The nanobody in this study covered a patch of an EthD family reductase from Actinomycetes where helices lie against β-strands. Hydrophobic side chains lined the patch, with polar and charged ones around its edge. Every structure and outcome described here was computed, and none was measured.

Target sequence: MAASARLIVMWSTPRDQAEFDRHYQEVHIPLARKVPGLRRYTLSKNILQVHGGEPLYLVAELDFDDTSALRKAFDMPEGKALTADTDVLAKNAEVRITVYELDDMLNDSGRA

Starting nanobody: EVQLVESGGGLVQAGGSLRLSCVASGILILFGTMAWYRQPPGNERDWVATIKLATTKYADSVKGRFTVSRDNAKNTLYLQMNSLEPEDTATYYCWDYARKIWGQGTLVTVSS

Predicted structure:
């Protein structure tokens, strides 16, 4: 059973965008790259708001093998360090964080 | 169904310690803002401690004696209560801010 789990982190426009971007690049990304069990890590690029909702400034997606792996990762020192740094960034921008399992709707994507 | 279930309460002598647990089901408590409250007999529900990401805050009356923490692998919020006093006697509740739900409570009785 190979269900993937995703942590999605949605940032609103920071109060100080230059400082947010600097901190994210210099501090946050290096911490995130150390998180154990992380299979895929992507940041949004050139967000275009299509419909509704609050504008998003930055979206991070962190993928793990399953929710168990994700939860264990954030009990480890590296995960705790990333959480602490998320708290630092959250002083500058509102954040929404969601975890969900992925169901690959193209799971025979090797061509039907 | 989303539920919070507290446990670990009981009768303890002054100066003793207890650890309360709040097990969540139907939701993940990872990163969420959660709190412990207590309701002394015949009184209103009082705030005790909050955890938000990595940041913890405490009511003055418990600062230095109580510690809130979470275990993501077990999806459990803890309240470690040390140096208990008769004034700590109350039903203790956990609270999830995002979903606005309470647990059923666990009774702590501190005898002199």
């Amino acid at each position: 059973m190979a269900a993937s789990a995703r942590l999605i982190v949605m940032w609103s426009t920071p109060r100080d965008q230059a400082e947010f971007d600097r901190h994210y690049q210099e501090v946050h990304i290096p911490l995130a790259r150390k998180v154990p069990g992380l299979r895929r890590y992507t940041l949004s690029k050139n967000i275009l708001q299509v419909h509704g909702g609050e504008p998003l400034y930055l979206v991070a997606e962190l993928d793990f093998d399953d929710t168990s792996a994700l939860r264990k990762a954030f009990d480890m020192p590296e995960g705790k360090a990333l959480t602490a740094d998320t708290d630092v960034l959250a002083k500058n921008a509102e954040v929404r964080i969601t975890v969900y399992e992925l169901d690959d709707m193209l799971n025979d994507s090797g061509r039907a | 169904e989303v539920q919070l279930v507290e446990s670990g309460g009981g009768l303890v002598q002054a100066g003793g310690s207890l650890r309360l647990s709040c097990v969540a089901s139907g939701i993940l408590i990872l990163f969420g803002t959660m709190a412990w409250y207590r309701q002394p007999p015949g009184n209103e529900r009082d705030w005790v401690a909050t955890i938000k990401l990595a940041t913890t805050k405490y009511a003055d009356s418990v600062k230095g004696r109580f510690t809130v923490s979470r275990d993501n692998a077990k999806n459990t919020l803890y309240l470690q209560m040390n140096s208990l006093e008769p004034e700590d006697t109350a039903t203790y509740y956990c609270w999830d801010y995002a979903r606005k739900i309470w647990g059923q409570g666990t009774l702590v009785t501190v005898s002199s």

Numbering runs sequentially along each chain, without an antibody numbering scheme. At the start, the nanobody's CDR1 loop (Leu28, Leu30, Phe31) lay across target Leu7, Arg71, Phe74, Thr83, Ile97 and Val99. Its CDR2 loop (Leu53, Ala54, Thr55) met the target helix carrying Thr83 to Asp87, while framework residues Asn72 and Ala73 hydrogen-bonded to target Arg71 and Asp75.

Each round mutated the incumbent, the best design so far. Mutated residues always belong to the nanobody, and the partners they touch belong to the target.

## Round 1: Leu30Tyr/Ala54Lys

Leu30 rested on target Phe74, and Ala54 on Thr83 and Ala84. The pair of mutations brought a large predicted loss, with no reliable binding pose. Both added bulk and polarity, perhaps more than these close contacts could accommodate.

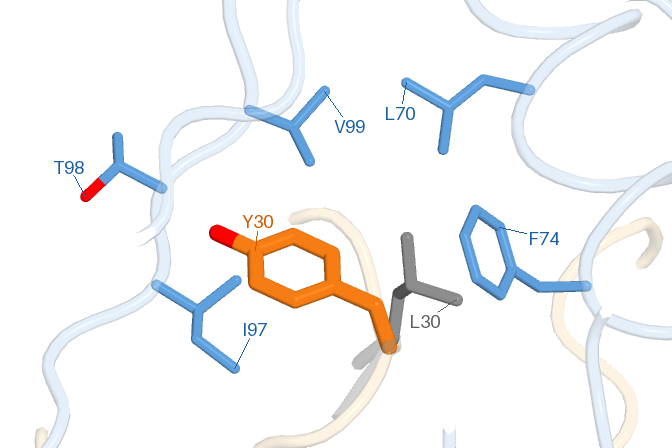
Leu30Tyr overlaid on the incumbent's pose near Leu70, Phe74 and Val99, with the old side chain gray, the new one orange and target residues blue. Each close-up shows one of several predicted models, with close polar atoms joined by dashes; the discussion ignores those that don't recur across predictions.

## Round 2: Phe31Gln/Leu53Met

Phe31 sat among target Leu7, Phe74, Thr83 and Ile97, while Leu53 touched Thr86 and Asp87. This change was predicted to be strongly deleterious, and the complex could not be modelled with confidence. A polar amide in such greasy surroundings is a plausible cause, although methionine may have contributed.

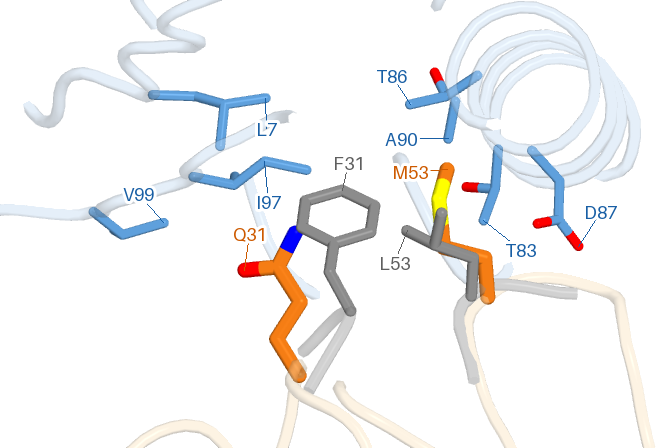
Phe31Gln/Leu53Met overlaid on the incumbent's pose near target Leu7, Thr86, Asp87 and Ile97.

## Round 3: Phe31Gln/Leu53Tyr/Ala54Pro

Phe31 and Leu53 were replaced again, along with Ala54, which lay against target Thr83 and Ala84. A large predicted loss followed, again without a dependable pose. Glutamine remained a suspect, but proline could also have distorted CDR2.

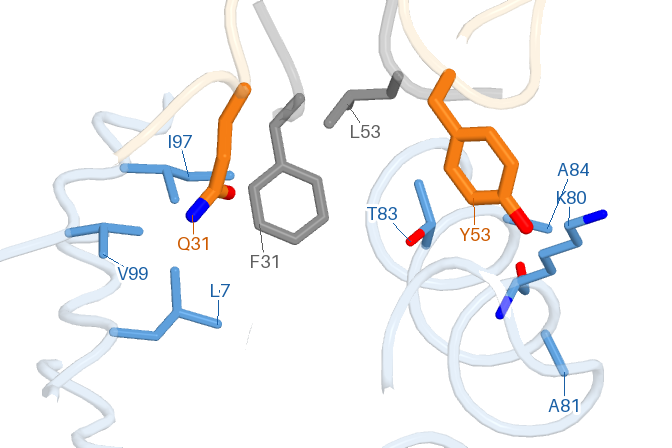
Phe31Gln/Leu53Tyr overlaid on the incumbent's pose near target Leu7, Thr83, Ala84 and Ile97.

## Round 4: Leu28Tyr/Phe31Tyr

Leu28 touched target Arg71 and Val99, and Phe31 occupied the hollow beside Phe74 and Ile97. The double tyrosine was predicted to be deleterious, and its placement was uncertain. Burying a hydroxyl at 31 or fitting a rigid ring at 28 may have been costly.

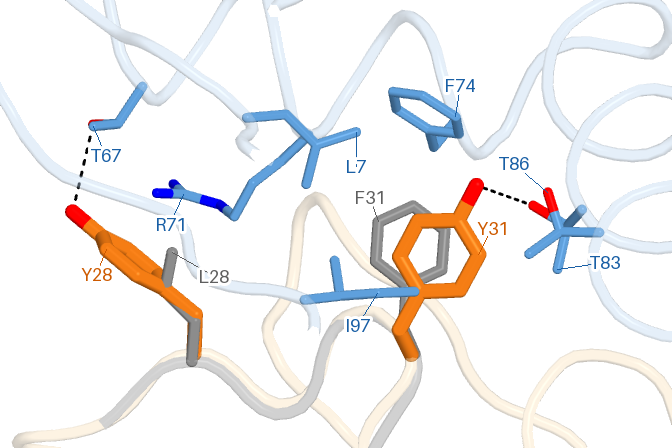
Phe31Tyr/Leu28Tyr with target Leu7, Arg71, Phe74 and Ile97.

## Round 5: Leu30Gln/Lys52Asp/Ala54Gln

Leu30 contacted target Phe74, Lys52 only grazed Asp87, and Ala54 met Thr83 and Ala84. The predicted loss was large, and no trustworthy pose emerged. The glutamines probably weakened nonpolar packing, while aspartate may have been repelled by Asp87. The starting design remained the incumbent.

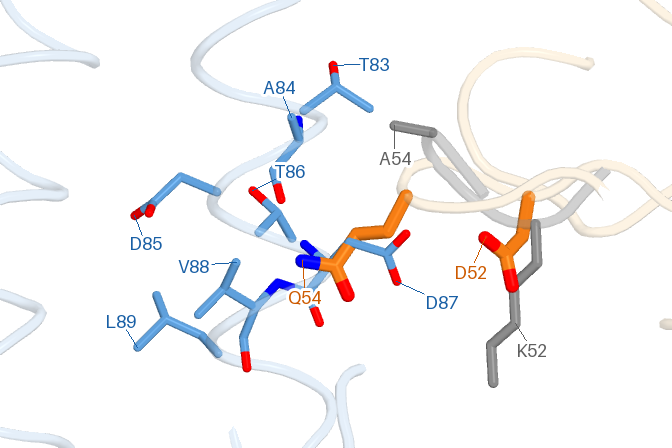
Ala54Gln/Lys52Asp overlaid on the incumbent's pose near target Thr83, Ala84 and Asp87.

## Round 6: Leu30Val/Phe31Met/Leu53Phe

Leu30 lay on target Phe74, Phe31 reached in to Leu7 and Ile97, and Leu53 stayed by Thr86 and Asp87. This combination was predicted to be beneficial and became the incumbent.

Val30 added target Leu70, and Met31 traded Leu7 for Thr86. Phe53 kept the leucine's partners while extending to strand residues Val95 and Ile97, and the unchanged Leu28 picked up Thr67. Redistributing hydrophobic bulk from CDR1 to CDR2 may have improved the fit, though no single mutation could be credited.

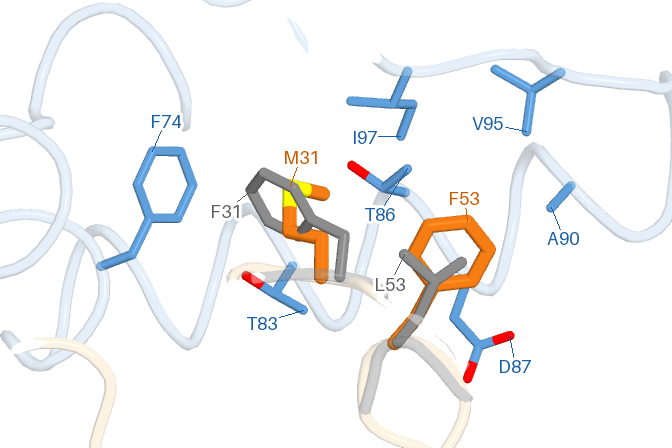
Leu53Phe/Phe31Met with target Phe74, Thr86, Val95 and Ile97.

## Round 7: Leu28His/Thr55Lys

Leu28 now touched target Thr67, Arg71 and Val99, and Thr55 hydrogen-bonded to Asp87 through both backbone and side chain. The result was a large predicted loss with no credible pose. Lysine might seem a natural partner for aspartate, but any attraction apparently failed to offset the lost hydroxyl or the polar ring at 28.

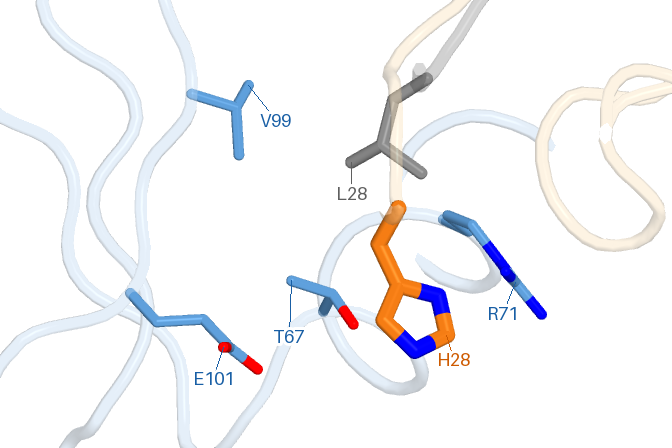
Leu28His overlaid on the incumbent's pose near target Thr67, Arg71 and Val99.

## Round 8: Leu28Arg/Val30Ser/Phe53Tyr

Leu28 lay beside target Arg71, Val30 on Leu70 and Phe74, and Phe53 between Asp87 and the strand. Together the mutations were predicted to be strongly deleterious, leaving the pose unresolved. Each made a hydrophobic contact more polar, and arginine may also have repelled Arg71.

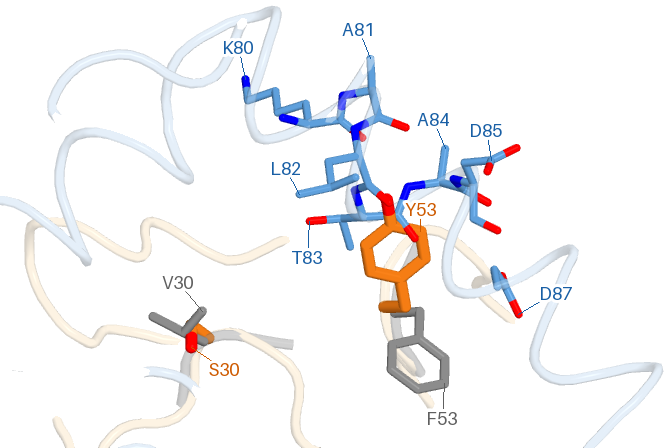
Phe53Tyr/Val30Ser overlaid on the incumbent's pose near target Thr83, Ala84 and Asp87.

## Round 9: Phe53Trp/Thr55Ser

Phe53 spanned target Thr86, Asp87, Val95 and Ile97, and Thr55 bonded to Asp87. These conservative substitutions gave a predicted loss. Trp53 no longer touched Thr86, and Ser55 kept a side-chain hydrogen bond to Asp87 but lost the backbone one. The larger ring may have nudged the loop away from the helix.

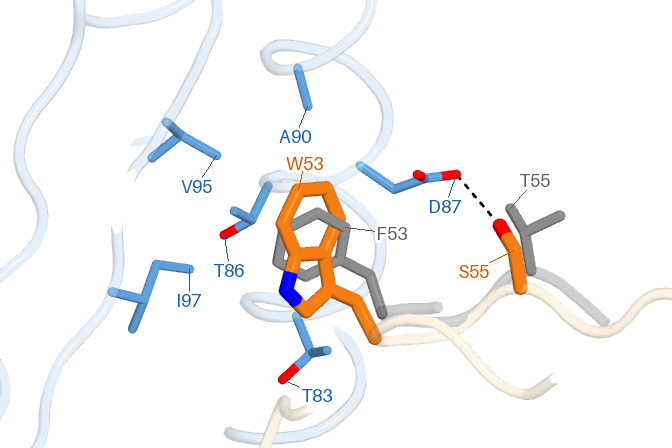
Phe53Trp/Thr55Ser with target Thr86, Asp87, Val95 and Ile97.

## Round 10: Leu28Arg/Thr55Val

Leu28 rested on target Thr67, Arg71 and Val99, and Thr55 offered its hydroxyl to Asp87. The predictions showed a large loss and no convincing complex. Valine mimics threonine's shape without its hydrogen bond, but the positive charge introduced near Arg71 was at least as plausible a cause.

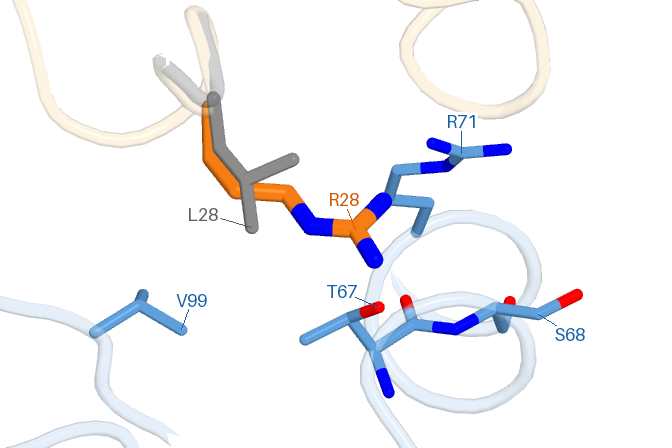
Leu28Arg overlaid on the incumbent's pose near target Thr67, Arg71 and Val99.

## Round 11: Gly32Arg/Arg99Lys

Neither Gly32 in CDR1 nor Arg99 in CDR3 contacted the target consistently. Their replacement produced a predicted gain and a new incumbent. The new side chains also had no lasting partners, while Leu28 lost target Thr67 and Met31 lost Thr86. The contacts did not explain this result, although replacing glycine could have stiffened CDR1.

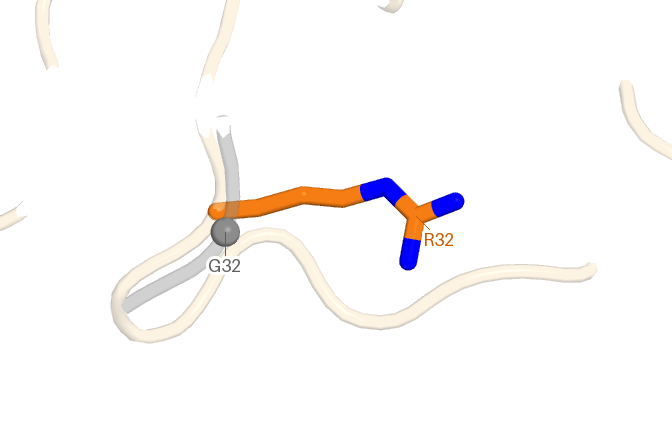
Gly32Arg, with no target residue close enough to be drawn.

## Round 12: Leu28Met/Thr55Glu

Leu28 touched target Arg71 and Val99, and Thr55 remained bonded to Asp87. The pair was predicted to be beneficial and was carried forward.

Met28 kept those partners and reached Thr67. Glu55 retained only the backbone bond and placed a like charge near Asp87. Elsewhere, Met31 regained Thr86 and the backbone of Ala54 bonded to Asp87, while the nanobody's Asn72 and Ala73 lost backbone bonds to target Arg71. Better packing and a small shift in pose may have outweighed the repulsion, so glutamate itself was not shown to help.

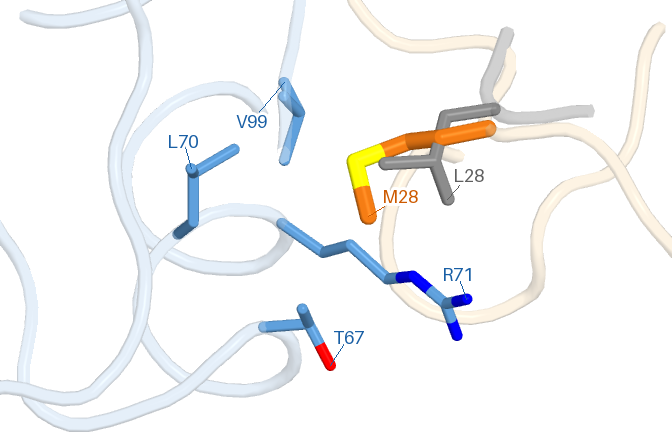
Leu28Met with target Thr67, Leu70, Arg71 and Val99.

## Round 13: Met28Phe/Ala54Pro

Met28 lay on target Thr67, Arg71 and Val99, while Ala54 touched Thr83 and Ala84 and bonded to Asp87. A large loss was predicted, with no settled pose. Proline lacks the amide hydrogen that such a backbone bond probably requires, and phenylalanine may have been too rigid at 28.

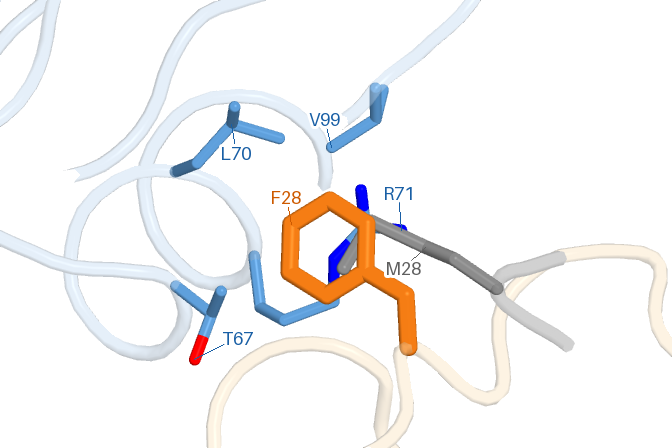
Met28Phe with target Thr67, Leu70, Arg71 and Val99.

## Round 14: Met31Phe/Phe53Leu/Glu55Thr

These mutations restored starting residues. Met31 touched target Phe74, Thr83, Thr86 and Ile97; Phe53 by now reached Ala90 as well as Thr86, Asp87, Val95 and Ile97; and Glu55 sat by Asp87. The reversion was predicted to be deleterious.

Phe31 exchanged Thr86 for Leu7 and Thr55 recovered its side-chain hydrogen bond, but Leu53 touched only Asp87, and Val30 lost a contact with Arg71. The reduced packing at 53 was the likeliest cause, though it was not isolated.

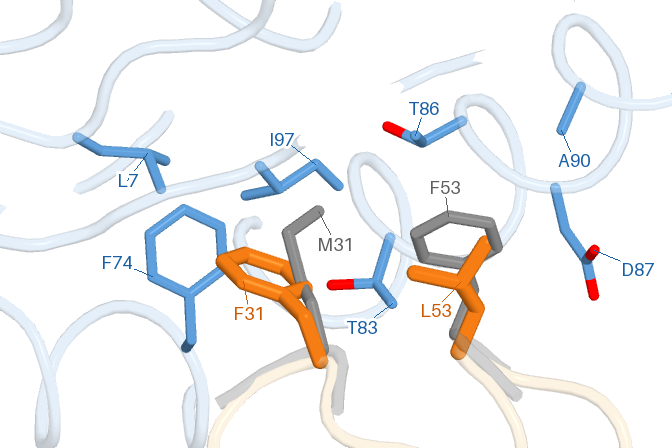
Met31Phe/Phe53Leu with target Leu7, Phe74, Asp87 and Ile97.

## Round 15: Val30Phe/Met31Tyr/Ala54Ser

Val30 contacted target Leu70, Arg71 and Phe74, Met31 lay between Phe74 and Thr86, and Ala54 sat against Thr83 and Ala84. The outcome was a large predicted loss.

Yet Phe30 reached Leu7 and Val99, Tyr31 hydrogen-bonded to Thr83 and Thr86, and Ser54 added a bond to Asp87. Meanwhile, Phe30 left Arg71, Met28 lost Thr67, and the nanobody's Asn72 lost its bond to the Phe74 backbone. The contacts hardly explained so large a drop, but adjacent rings may have crowded the site.

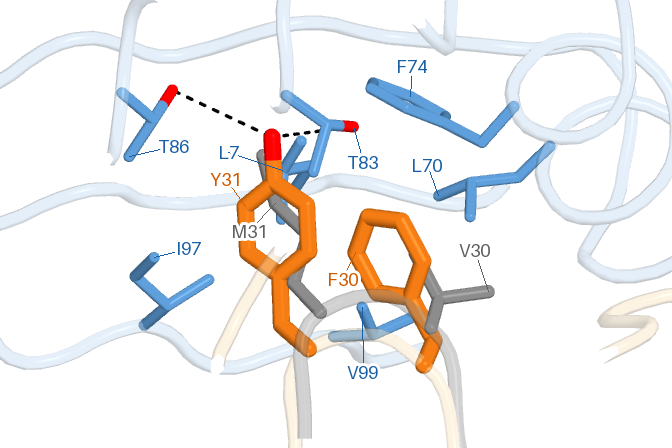
Met31Tyr/Val30Phe with target Leu7, Phe74, Thr83 and Thr86.

## Round 16: Val30Tyr/Phe53Lys

Val30 sat by target Leu70, Arg71 and Phe74, and Phe53 covered the surface from Thr86 to Ile97. This pair was predicted to be strongly deleterious and yielded no reliable pose. Lysine probably suited Val95 and Ile97 poorly despite the nearby Asp87, and tyrosine may have overfilled position 30.

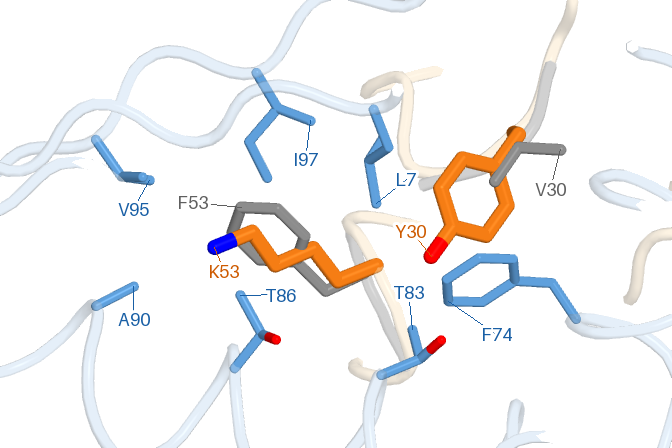
Phe53Lys/Val30Tyr overlaid on the incumbent's pose near target Phe74, Val95 and Ile97.

## Round 17: Phe53Ile/Ala54Asp/Glu55Tyr

All three original residues contacted target Asp87, with Phe53 also reaching the strand and Ala54 touching Thr83 and Ala84. The predicted loss was large and the binding geometry uncertain. Isoleucine may have lacked the ring's reach, while aspartate would have put a charge tight against the helix near Asp87.

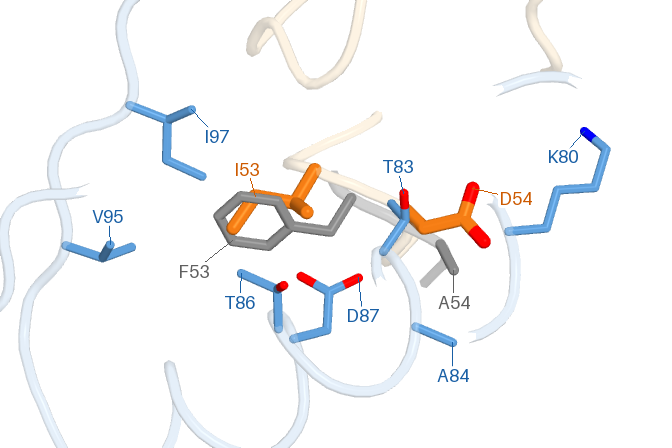
Phe53Ile/Ala54Asp with target Thr83, Ala84, Asp87 and Ile97.

## Round 18: Met28Trp/Glu55Lys

Met28 touched target Thr67, Arg71 and Val99, and Glu55 bonded through its backbone to Asp87. The mutations led to a large predicted loss.

Trp28 gained Leu70 and Glu101, but both it and Val30 lost Arg71, suggesting that the ring displaced CDR1. Lys55 kept the backbone bond but formed no salt bridge with Asp87, lying near target Lys91 instead. One unfavorable charge pairing had replaced another.

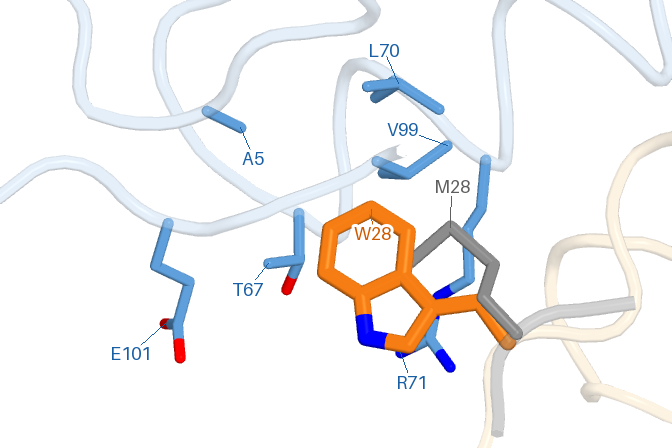
Met28Trp with target Thr67, Leu70, Arg71, Val99 and Glu101.

## What the target wanted

The best design came from round 12 and carried Leu28Met/Leu30Val/Phe31Met/Gly32Arg/Leu53Phe/Thr55Glu/Arg99Lys. It represented a large predicted gain over the start, with a modelled interface of moderate confidence.

Final nanobody: EVQLVESGGGLVQAGGSLRLSCVASGIMIVMRTMAWYRQPPGNERDWVATIKFAETKYADSVKGRFTVSRDNAKNTLYLQMNSLEPEDTATYYCWDYAKKIWGQGTLVTVSS

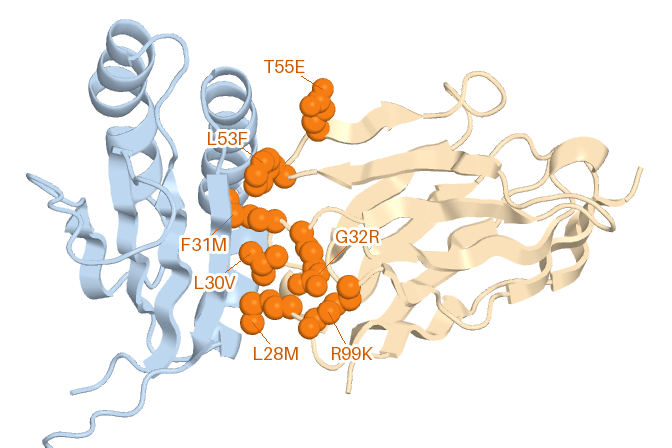
The final complex, with the target pale blue, the nanobody pale orange and side chains that differ from the start as orange spheres.

Because mutations always came in groups, the preferences at individual positions remain inferences. In CDR1, the predictions favored nonaromatic hydrophobic side chains: methionine at 28 against target Thr67, Arg71 and Val99, valine at 30 against Leu70 and Phe74, and methionine at 31 among Phe74, Thr83, Thr86 and Ile97.

In CDR2, they favored phenylalanine at 53, bridging the helix to target Val95 and Ile97, and a small alanine at 54. Backbone hydrogen bonds from 54 and 55 held target Asp87, with threonine or glutamate accepted at 55. The nanobody's framework Asn72 and Ala73 kept their bonds to target Asp75 and were never varied.

The predictions disfavored designs with polar or charged groups at 28, 30, 31 or 53, rings at 28 or 30, anything larger than alanine at 54, or lysine at 55. They favored close-fitting hydrophobic packing over added bulk or extra side-chain hydrogen bonds.